User: What surface does this minibinder cover on its target, a nuclear transport factor 2 family protein from Actinomycetes?

Target: MITVDNTLAERIRSLFAAVDNRDTAALAELFDDNITFRFGSADPIDGKEAVLSTSEAFLGSLAGIRHEIENLWQVDTDRVVVTMTVHYDRTDGGKVSLPCVNTFRIRDNHITEYQIYMDVNPVFA

Starting binder: NKPPGDYTKAEIVMNVIFMVGDLAVAKNDEDRVEKARAILEFMRDNGAAAQLVKMFINWMKRHYGDDEHLKEIMKELRELLEEALRREQ

The predicted pose of the binder on its target:
């Protein structure tokens, strides 16, 4: 396993910790004011407030979430690809674990681009 | 009972979640009312689960509190929640 830049790796680990803990303040500190977010084939969402609210709504639809990082690859000076298994606790008591890939762009210690690639259907089926 | 041309359960949840993101950046009170009503109507038209309706009510309360412009929408959301809860019994 290669940790290419400790600062970038620390920001990414902090992101997943914040999501897992539903820590909106921590997310707000990690996101650039002009962050662009995309989930799968959905239209991009622009701006920190919209992205935070989308995240809050998604997390509010779950009983719990935990990201298990498998690989973290720096693919350019400011771009990171993360592969993982994400463990979801459904509000009906069910549990689902799914493969997921996230890509990021990080500038000045803030996430400016964030894309999530996964099949979300089993989470809410 | 499933509406024609339907969204799956997951699609309903994800559509509401993305509409919340759009609502959060509404330009003014009129736009905010319009976007909140769109979410209400989407959930009503597609038979959204009670938990999803409850999530949206909680989100609205957290972000807007007792905003007078949203008072009627909040009333309709509570009615929708009660309807969804009865359906799920």
């Amino acid at each position: 396993m290669i940790t290419v830049d400790n600062t970038l790796a620390e920001r990414i680990r902090s992101l997943f910790a914040a999501v897992d803990n539903r820590d909106t303040a921590a997310l707000a500190e990690l996101f650039d004011d002009n962050i662009t977010f995309r989930f799968g084939s959905a239209d991009p969402i622009d701006g920190k407030e919209a992205v935070l609210s989308t995240s809050e709504a998604f997390l509010g639809s779950l009983a719990g979430i935990r990201h298990e990082i498998e690989n973290l690859w720096q693919v350019d000076t400011d771009r990171v690809v993360v592969t993982m298994t994400v463990h979801y606790d459904r509000t009906d008591g069910g549990k689902v674990s799914l493969p997921c890939v996230n890509t990021f762009r990080i500038r000045d210690n803030h996430i400016t681009e964030y894309q999530i690639y996964m099949d979300v259907n089993p989470v809410f089926a | 009972n499933k509406p024609p041309g339907d969204y799956t359960k997951a699609e309903i949840v994800m559509n509401v979640i993305f509409m919340v993101g759009d609502l959060a950046v509404a330009k003014n009170d009129e736009d905010r009312v319009e976007k909140a009503r769109a979410i209400l109507e989407f959930m009503r038209d597609n038979g959204a689960a009670a938990q999803l309706v409850k999530m949206f009510i909680n989100w609205m309360k957290r972000h807007y509190g007792d905003d007078e412009h949203l008072k009627e929408i909040m009333k309709e959301l509570r009615e929708l929640l009660e309807e969804a809860l009865r359906r799920e019994q």

Expert: It covers a helical stretch from target Glu49 to Ser61 and a neighbouring hydrophobic patch that includes Phe39, Ile45, Val120 and Phe124. The binder's first helix lies across both, while its third meets target Glu56, Ala57, Gly60 and Thr91. All structures and binding effects here are predicted, not measured.

User: Is Ile17Tyr in the binder expected to raise or reduce affinity?

Expert: It is expected to reduce it greatly. Ile17, on the first helix, rests against target Thr54, Ala57 and Phe58. The variant has no reliably modelled pose, so poor room for the ring is only an inference.

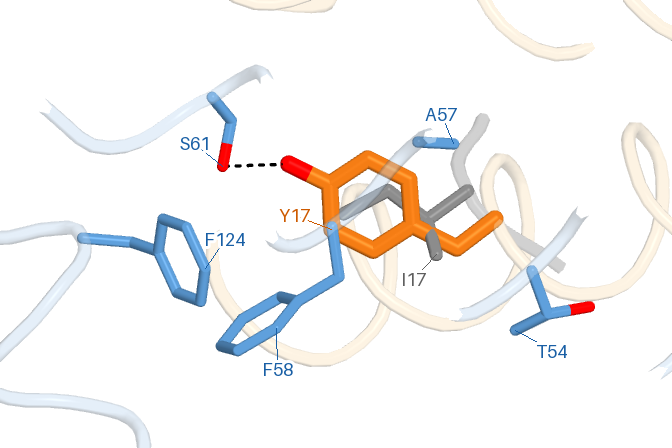
Ile17Tyr near target Thr54, Ala57 and Phe58, with the old side chain gray, the new one orange and target residues blue. Only one of the repeated predictions is pictured each time, with dashes for its possible hydrogen bonds; the text follows the consensus of the predictions, so the two can differ.

User: How should Ala24His rank against the starting design?

Expert: Far below it in predicted binding. Ala24, on the first helix, only grazes target Glu49 and Ser53. Histidine presses against both, but binder Val25 loses Glu49, suggesting that the added bulk disturbs neighbouring packing.

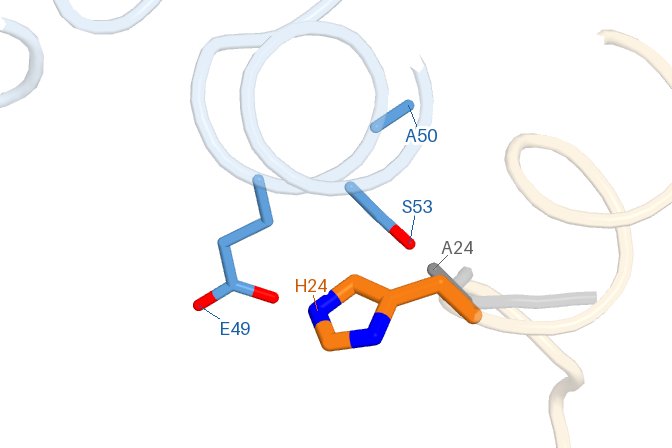
Ala24His beside target Glu49, Ala50 and Ser53.

User: Would you expect Ile17Leu to loosen the binder's hold?

Expert: Yes, the predicted hold is much looser. Leucine keeps target Ala57 and Phe58 but trades packing against Thr54 for a backbone hydrogen bond, and binder Met14 loses target Phe58. Leucine and isoleucine are equal in size, so shape probably matters here.

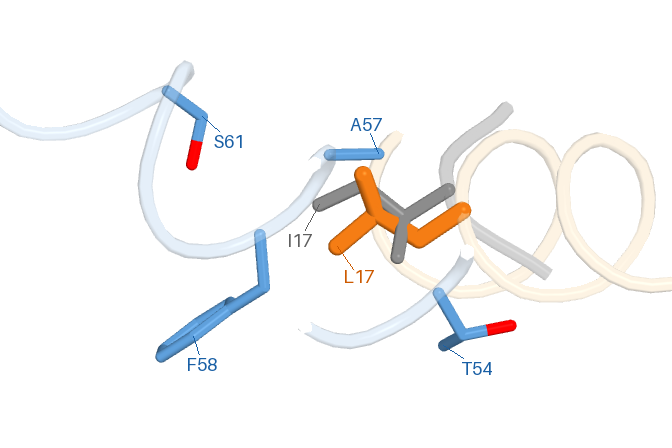
Ile17Leu with target Thr54, Ala57 and Phe58.

User: Suppose Met14Gln were present. Would this be a poorer binder?

Expert: Yes, a far poorer one by prediction. Met14 reaches from the first helix to target Phe39, Phe58, Val120 and Phe124. No dependable pose emerges with glutamine, whose polar amide plausibly suits this oily cluster poorly.

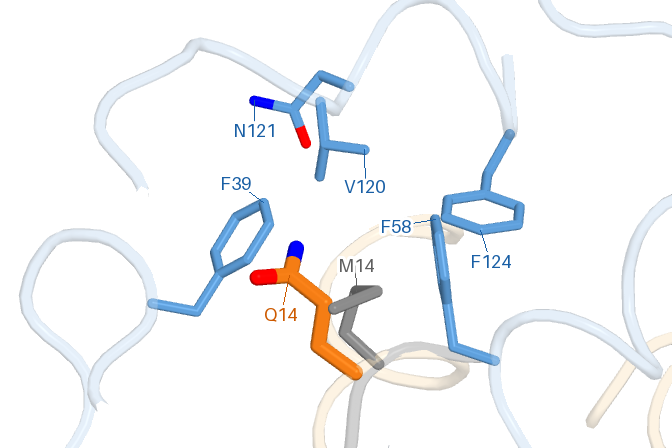
Met14Gln among target Phe39, Phe58, Val120 and Phe124.

User: Would Ile17Val make the binder better?

Expert: Probably, yes; predicted binding improves. Valine keeps target Thr54, Ala57 and Phe58, and binder Trp59 gains a hydrogen bond to target Glu56. Alongside tyrosine and leucine, this suggests a tight site favoring a compact, beta-branched side chain. Val17 is carried forward in the best design so far.

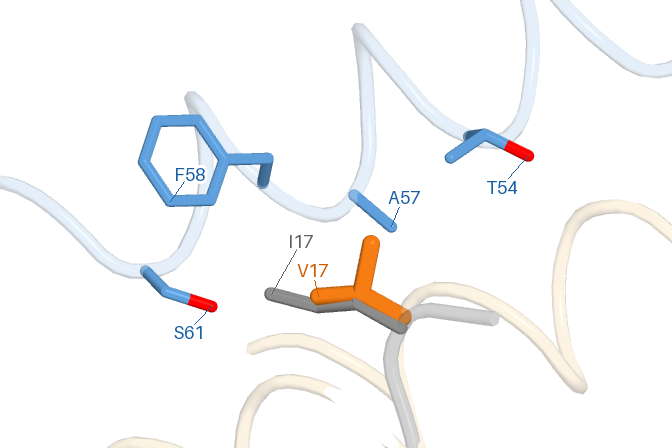
Ile17Val with target Thr54, Ala57 and Phe58.

User: Is the effect of Ala49Glu on affinity enhancing, neutral or detrimental?

Expert: Strongly detrimental, as computed. This binder loop position makes no steady target contact with either side chain, so the contacts don't explain the drop.

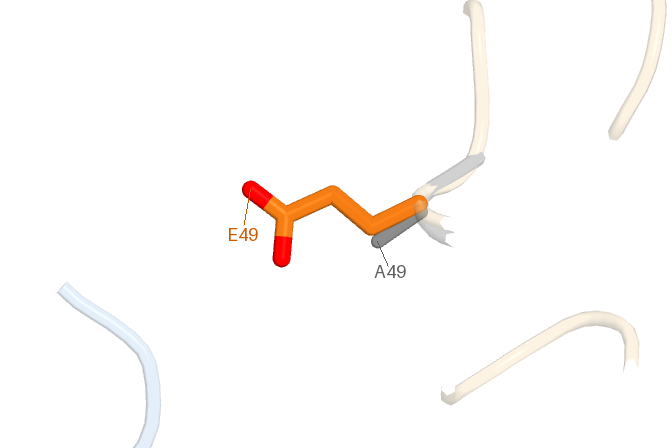
Ala49Glu in the binder, with no target residue near enough to draw.

User: Is Met14Leu expected to enhance or reduce affinity?

Expert: It is expected to reduce it. Leucine retains target Phe39 and Val120 but misses Phe58. Binder Phe18 and His63 lose packing against target Phe39 and Glu56, respectively, although binder Lys9 gains target Phe124 and binder Val17 adds a backbone hydrogen bond to target Thr54. Position 14 seems to need methionine's reach as well as its nonpolar character.

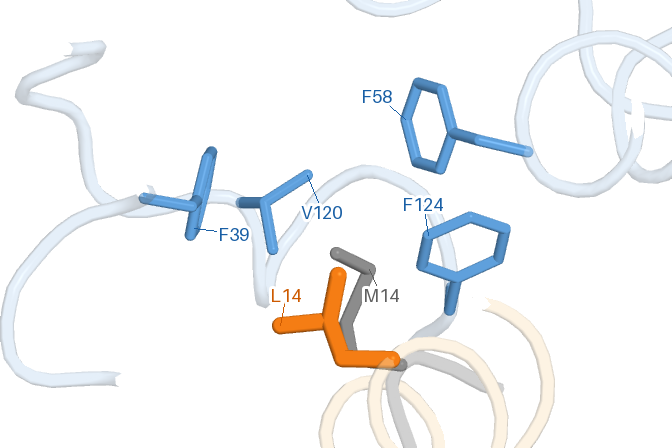
Met14Leu among target Phe39, Phe58 and Val120.

User: Where should Lys9Ile rank against the best design so far?

Expert: Far below it in modelled binding. Lys9, on the first helix, brushes target Phe124 and Ala125, whereas isoleucine settles against Phe124. That closer contact leaves the loss unexplained.

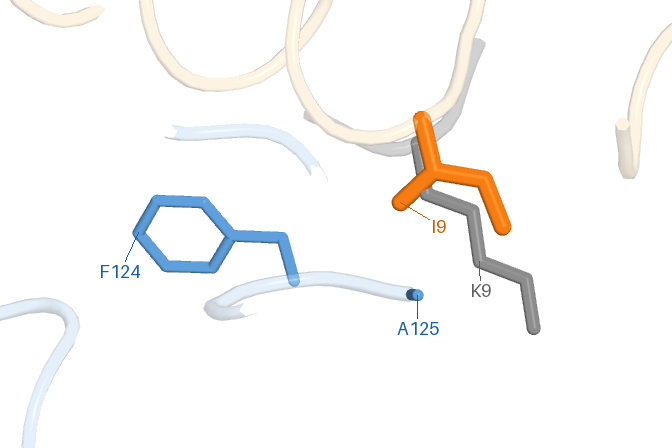
Lys9Ile near target Phe124 and Ala125.

User: Would Val13Phe loosen the hold on the target?

Expert: Yes, it is predicted to loosen sharply. This first-helix position keeps target Phe124 and adds Ser61, while binder Met14 regains target Phe124. However, binder Ala10 loses target Val120, and binder Trp59 loses its hydrogen bond to target Glu56. The larger ring may shift how the binder sits.

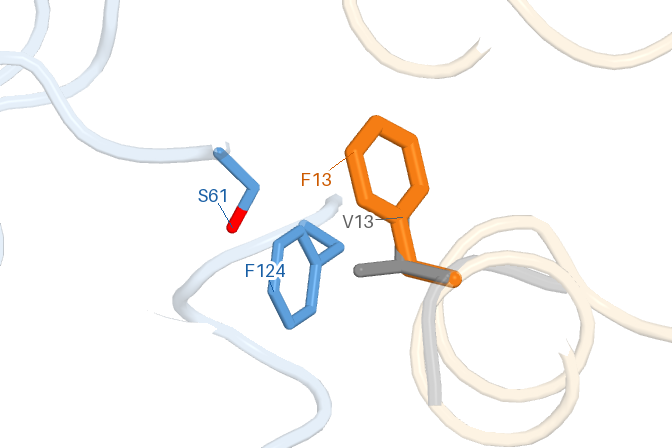
Val13Phe beside target Ser61 and Phe124.

User: Suppose the binder carried Met55Ser. Would it bind more poorly?

Expert: Yes, much more poorly in the predictions. Met55, on the third helix, lies over target Ala57 and Gly60. Serine replaces that packing with a hydrogen bond to the Gly60 backbone, and binder His63 stops packing against target Glu56. The polar bond apparently cannot repay the lost nonpolar cover.

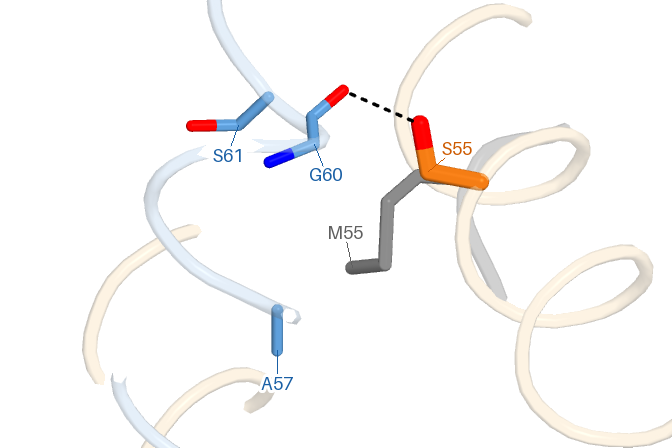
Met55Ser near target Ala57, Gly60 and Ser61.

User: Would Trp59Tyr improve the binder?

Expert: Probably, yes; computed binding is stronger. On the third helix, tryptophan touches and hydrogen-bonds to target Glu56. Tyrosine still touches Glu56 but bonds to and rests against target Ser53, which binder Val20 now contacts too. Its slimmer ring and hydroxyl seem to match this polar stretch better. Tyr59 joins Val17 in the best design so far.

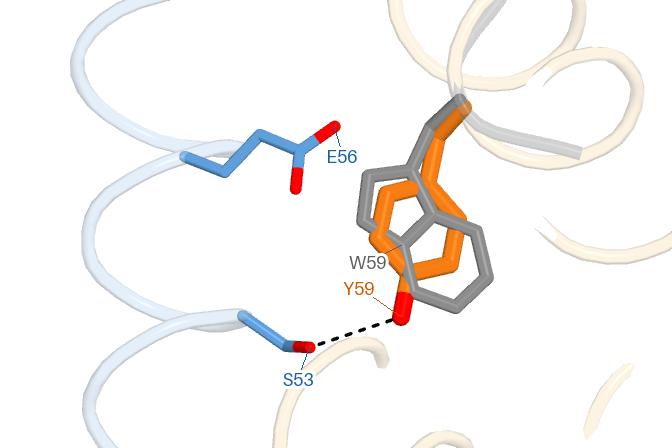
Trp59Tyr beside target Ser53 and Glu56.

User: How would you classify Phe18Leu: enhancing, neutral or detrimental?

Expert: Detrimental to predicted affinity. From the first helix, Phe18 spans target Phe39, Ala42, Ile45 and Thr54. Leucine reaches only Ile45, so the broad ring is probably needed to cover this patch.

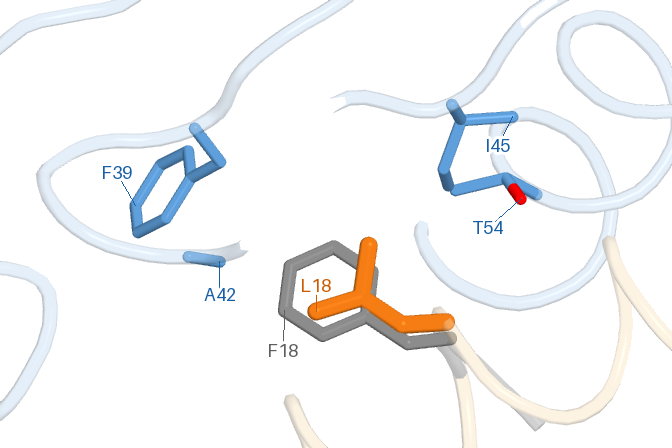
Phe18Leu among target Phe39, Ala42, Ile45 and Thr54.

User: Should Tyr59Ser raise or lower affinity?

Expert: It is expected to lower it. Serine gives up tyrosine's contacts with target Ser53 and Glu56, and binder Val20 swaps its packing against Ser53 for a backbone hydrogen bond. A hydroxyl seems useful here only on a side chain long enough to deliver it.

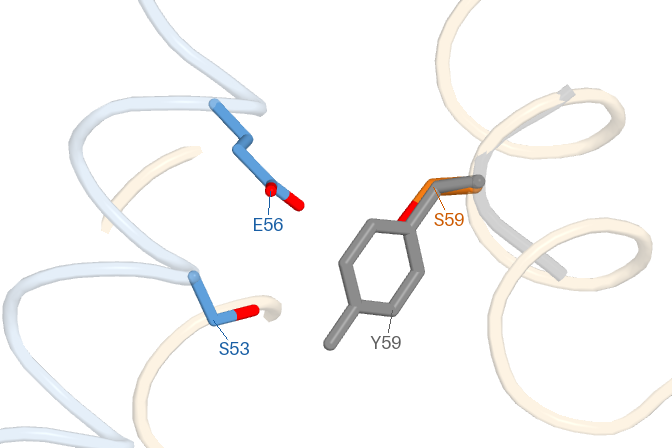
Tyr59Ser with target Ser53 and Glu56.

User: How should Gln51His rank against the best design so far?

Expert: Above it in predicted binding. Both side chains lean on target Thr91 from the third helix. The ring may fit more snugly, but the unchanged contacts don't establish why. His51 is carried forward with Val17 and Tyr59.

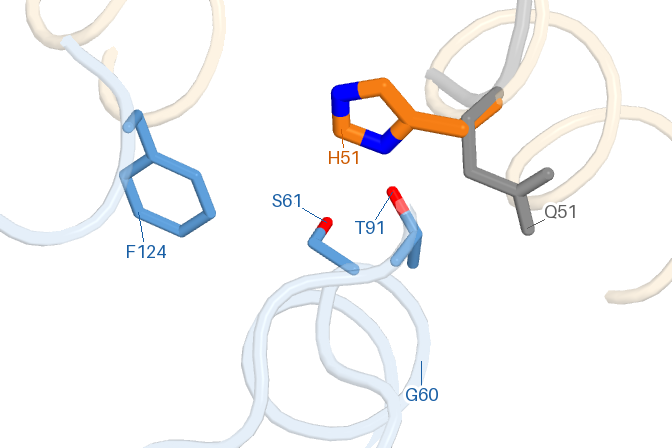
Gln51His near target Gly60, Ser61, Thr91 and Phe124.

User: Would you expect Arg62Asn to weaken the binder's grip?

Expert: No, the modelled grip is about the same. Arg62, on the third helix, forms a salt bridge with target Glu56, which asparagine scarcely reaches. The bridge may contribute little, as is common when water competes for the charges. The best design so far keeps arginine.

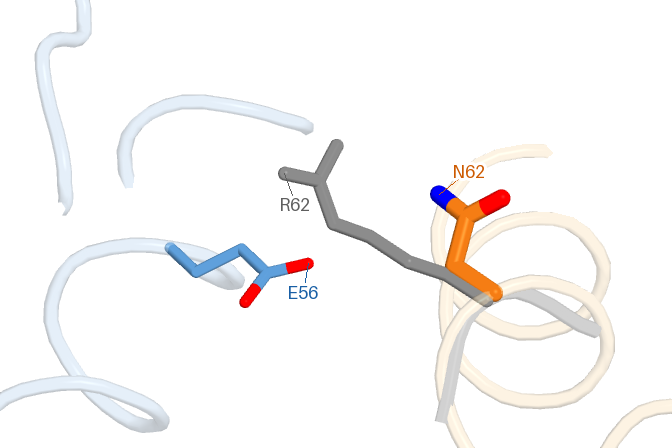
Arg62Asn beside target Glu56.

User: With Val25Tyr present, would the binder be poorer?

Expert: Yes, it is predicted to be poorer. Val25, on the first helix, touches target Glu49 and Ala50. Tyrosine keeps both, adds target Gly47 and hydrogen-bonds to the Glu49 backbone. These gains don't account for the decline, though accommodating the ring may carry a cost.

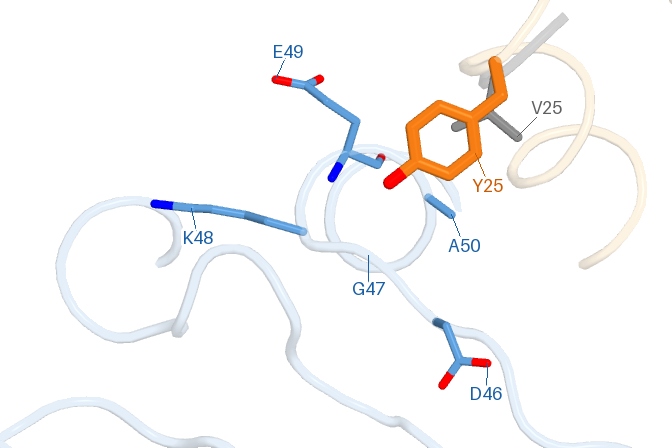
Val25Tyr near target Gly47, Glu49 and Ala50.

User: Would Met55Trp make the binder better?

Expert: Probably not; predicted binding looks far worse. Tryptophan keeps target Ala57 and Gly60 and adds Glu56, but binder His63 loses its packing there and binder Ala10 loses target Val120. Taken with serine, this suggests the site needs nonpolar cover without rigid bulk.

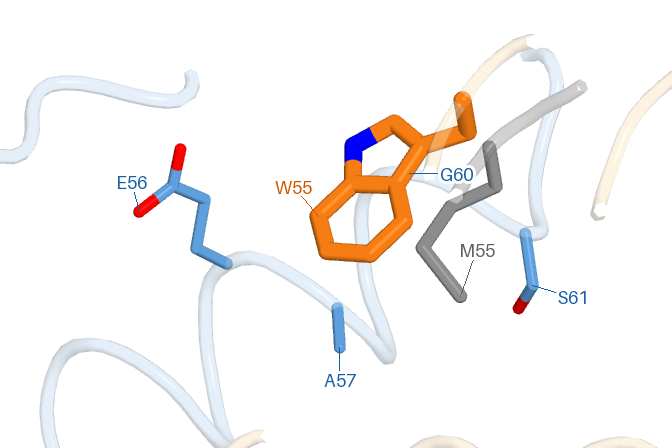
Met55Trp with target Glu56, Ala57 and Gly60.

User: Which design is best overall, and what does this target want from a binder?

Expert: The best is Ile17Val/Gln51His/Trp59Tyr, with a confidently modelled interface and far better predicted binding than the start. Its sequence is: NKPPGDYTKAEIVMNVVFMVGDLAVAKNDEDRVEKARAILEFMRDNGAAAHLVKMFINYMKRHYGDDEHLKEIMKELRELLEEALRREQ

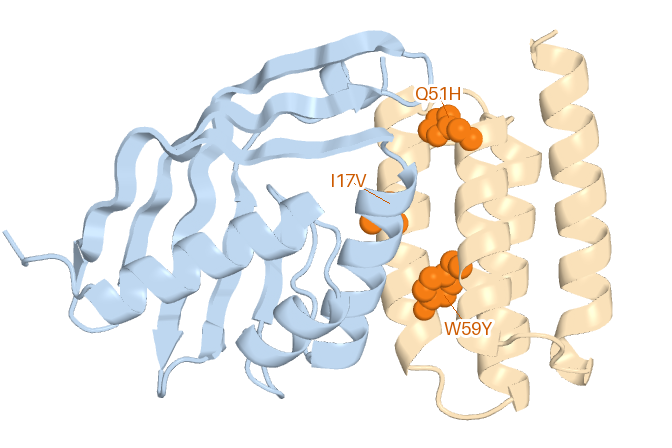
The whole final complex, with the target pale blue, the binder pale orange and the substituted side chains as orange spheres.

On the binder's first helix, the predictions favor closely fitted hydrophobic side chains: long, flexible methionine at 14, compact valine at 17 and broad phenylalanine at 18, together covering target Phe39, Thr54 and Phe58. Around them, they favor keeping binder Val13, Ala24 and Val25 small.

On the third helix, they favor histidine at 51 against target Thr91, methionine at 55 over target Ala57 and Gly60, and tyrosine at 59 bonding to target Ser53. The salt bridge from binder Arg62 appears dispensable.

They disfavor the polar replacements at binder positions 14 and 55, leucine at 14, 17 or 18, large rings at 17 or 55, and a short side chain at 59. Lys9Ile and Ala49Glu also fare poorly, for unclear reasons. On this surface, predicted binding seems to depend more on fit than on added contacts.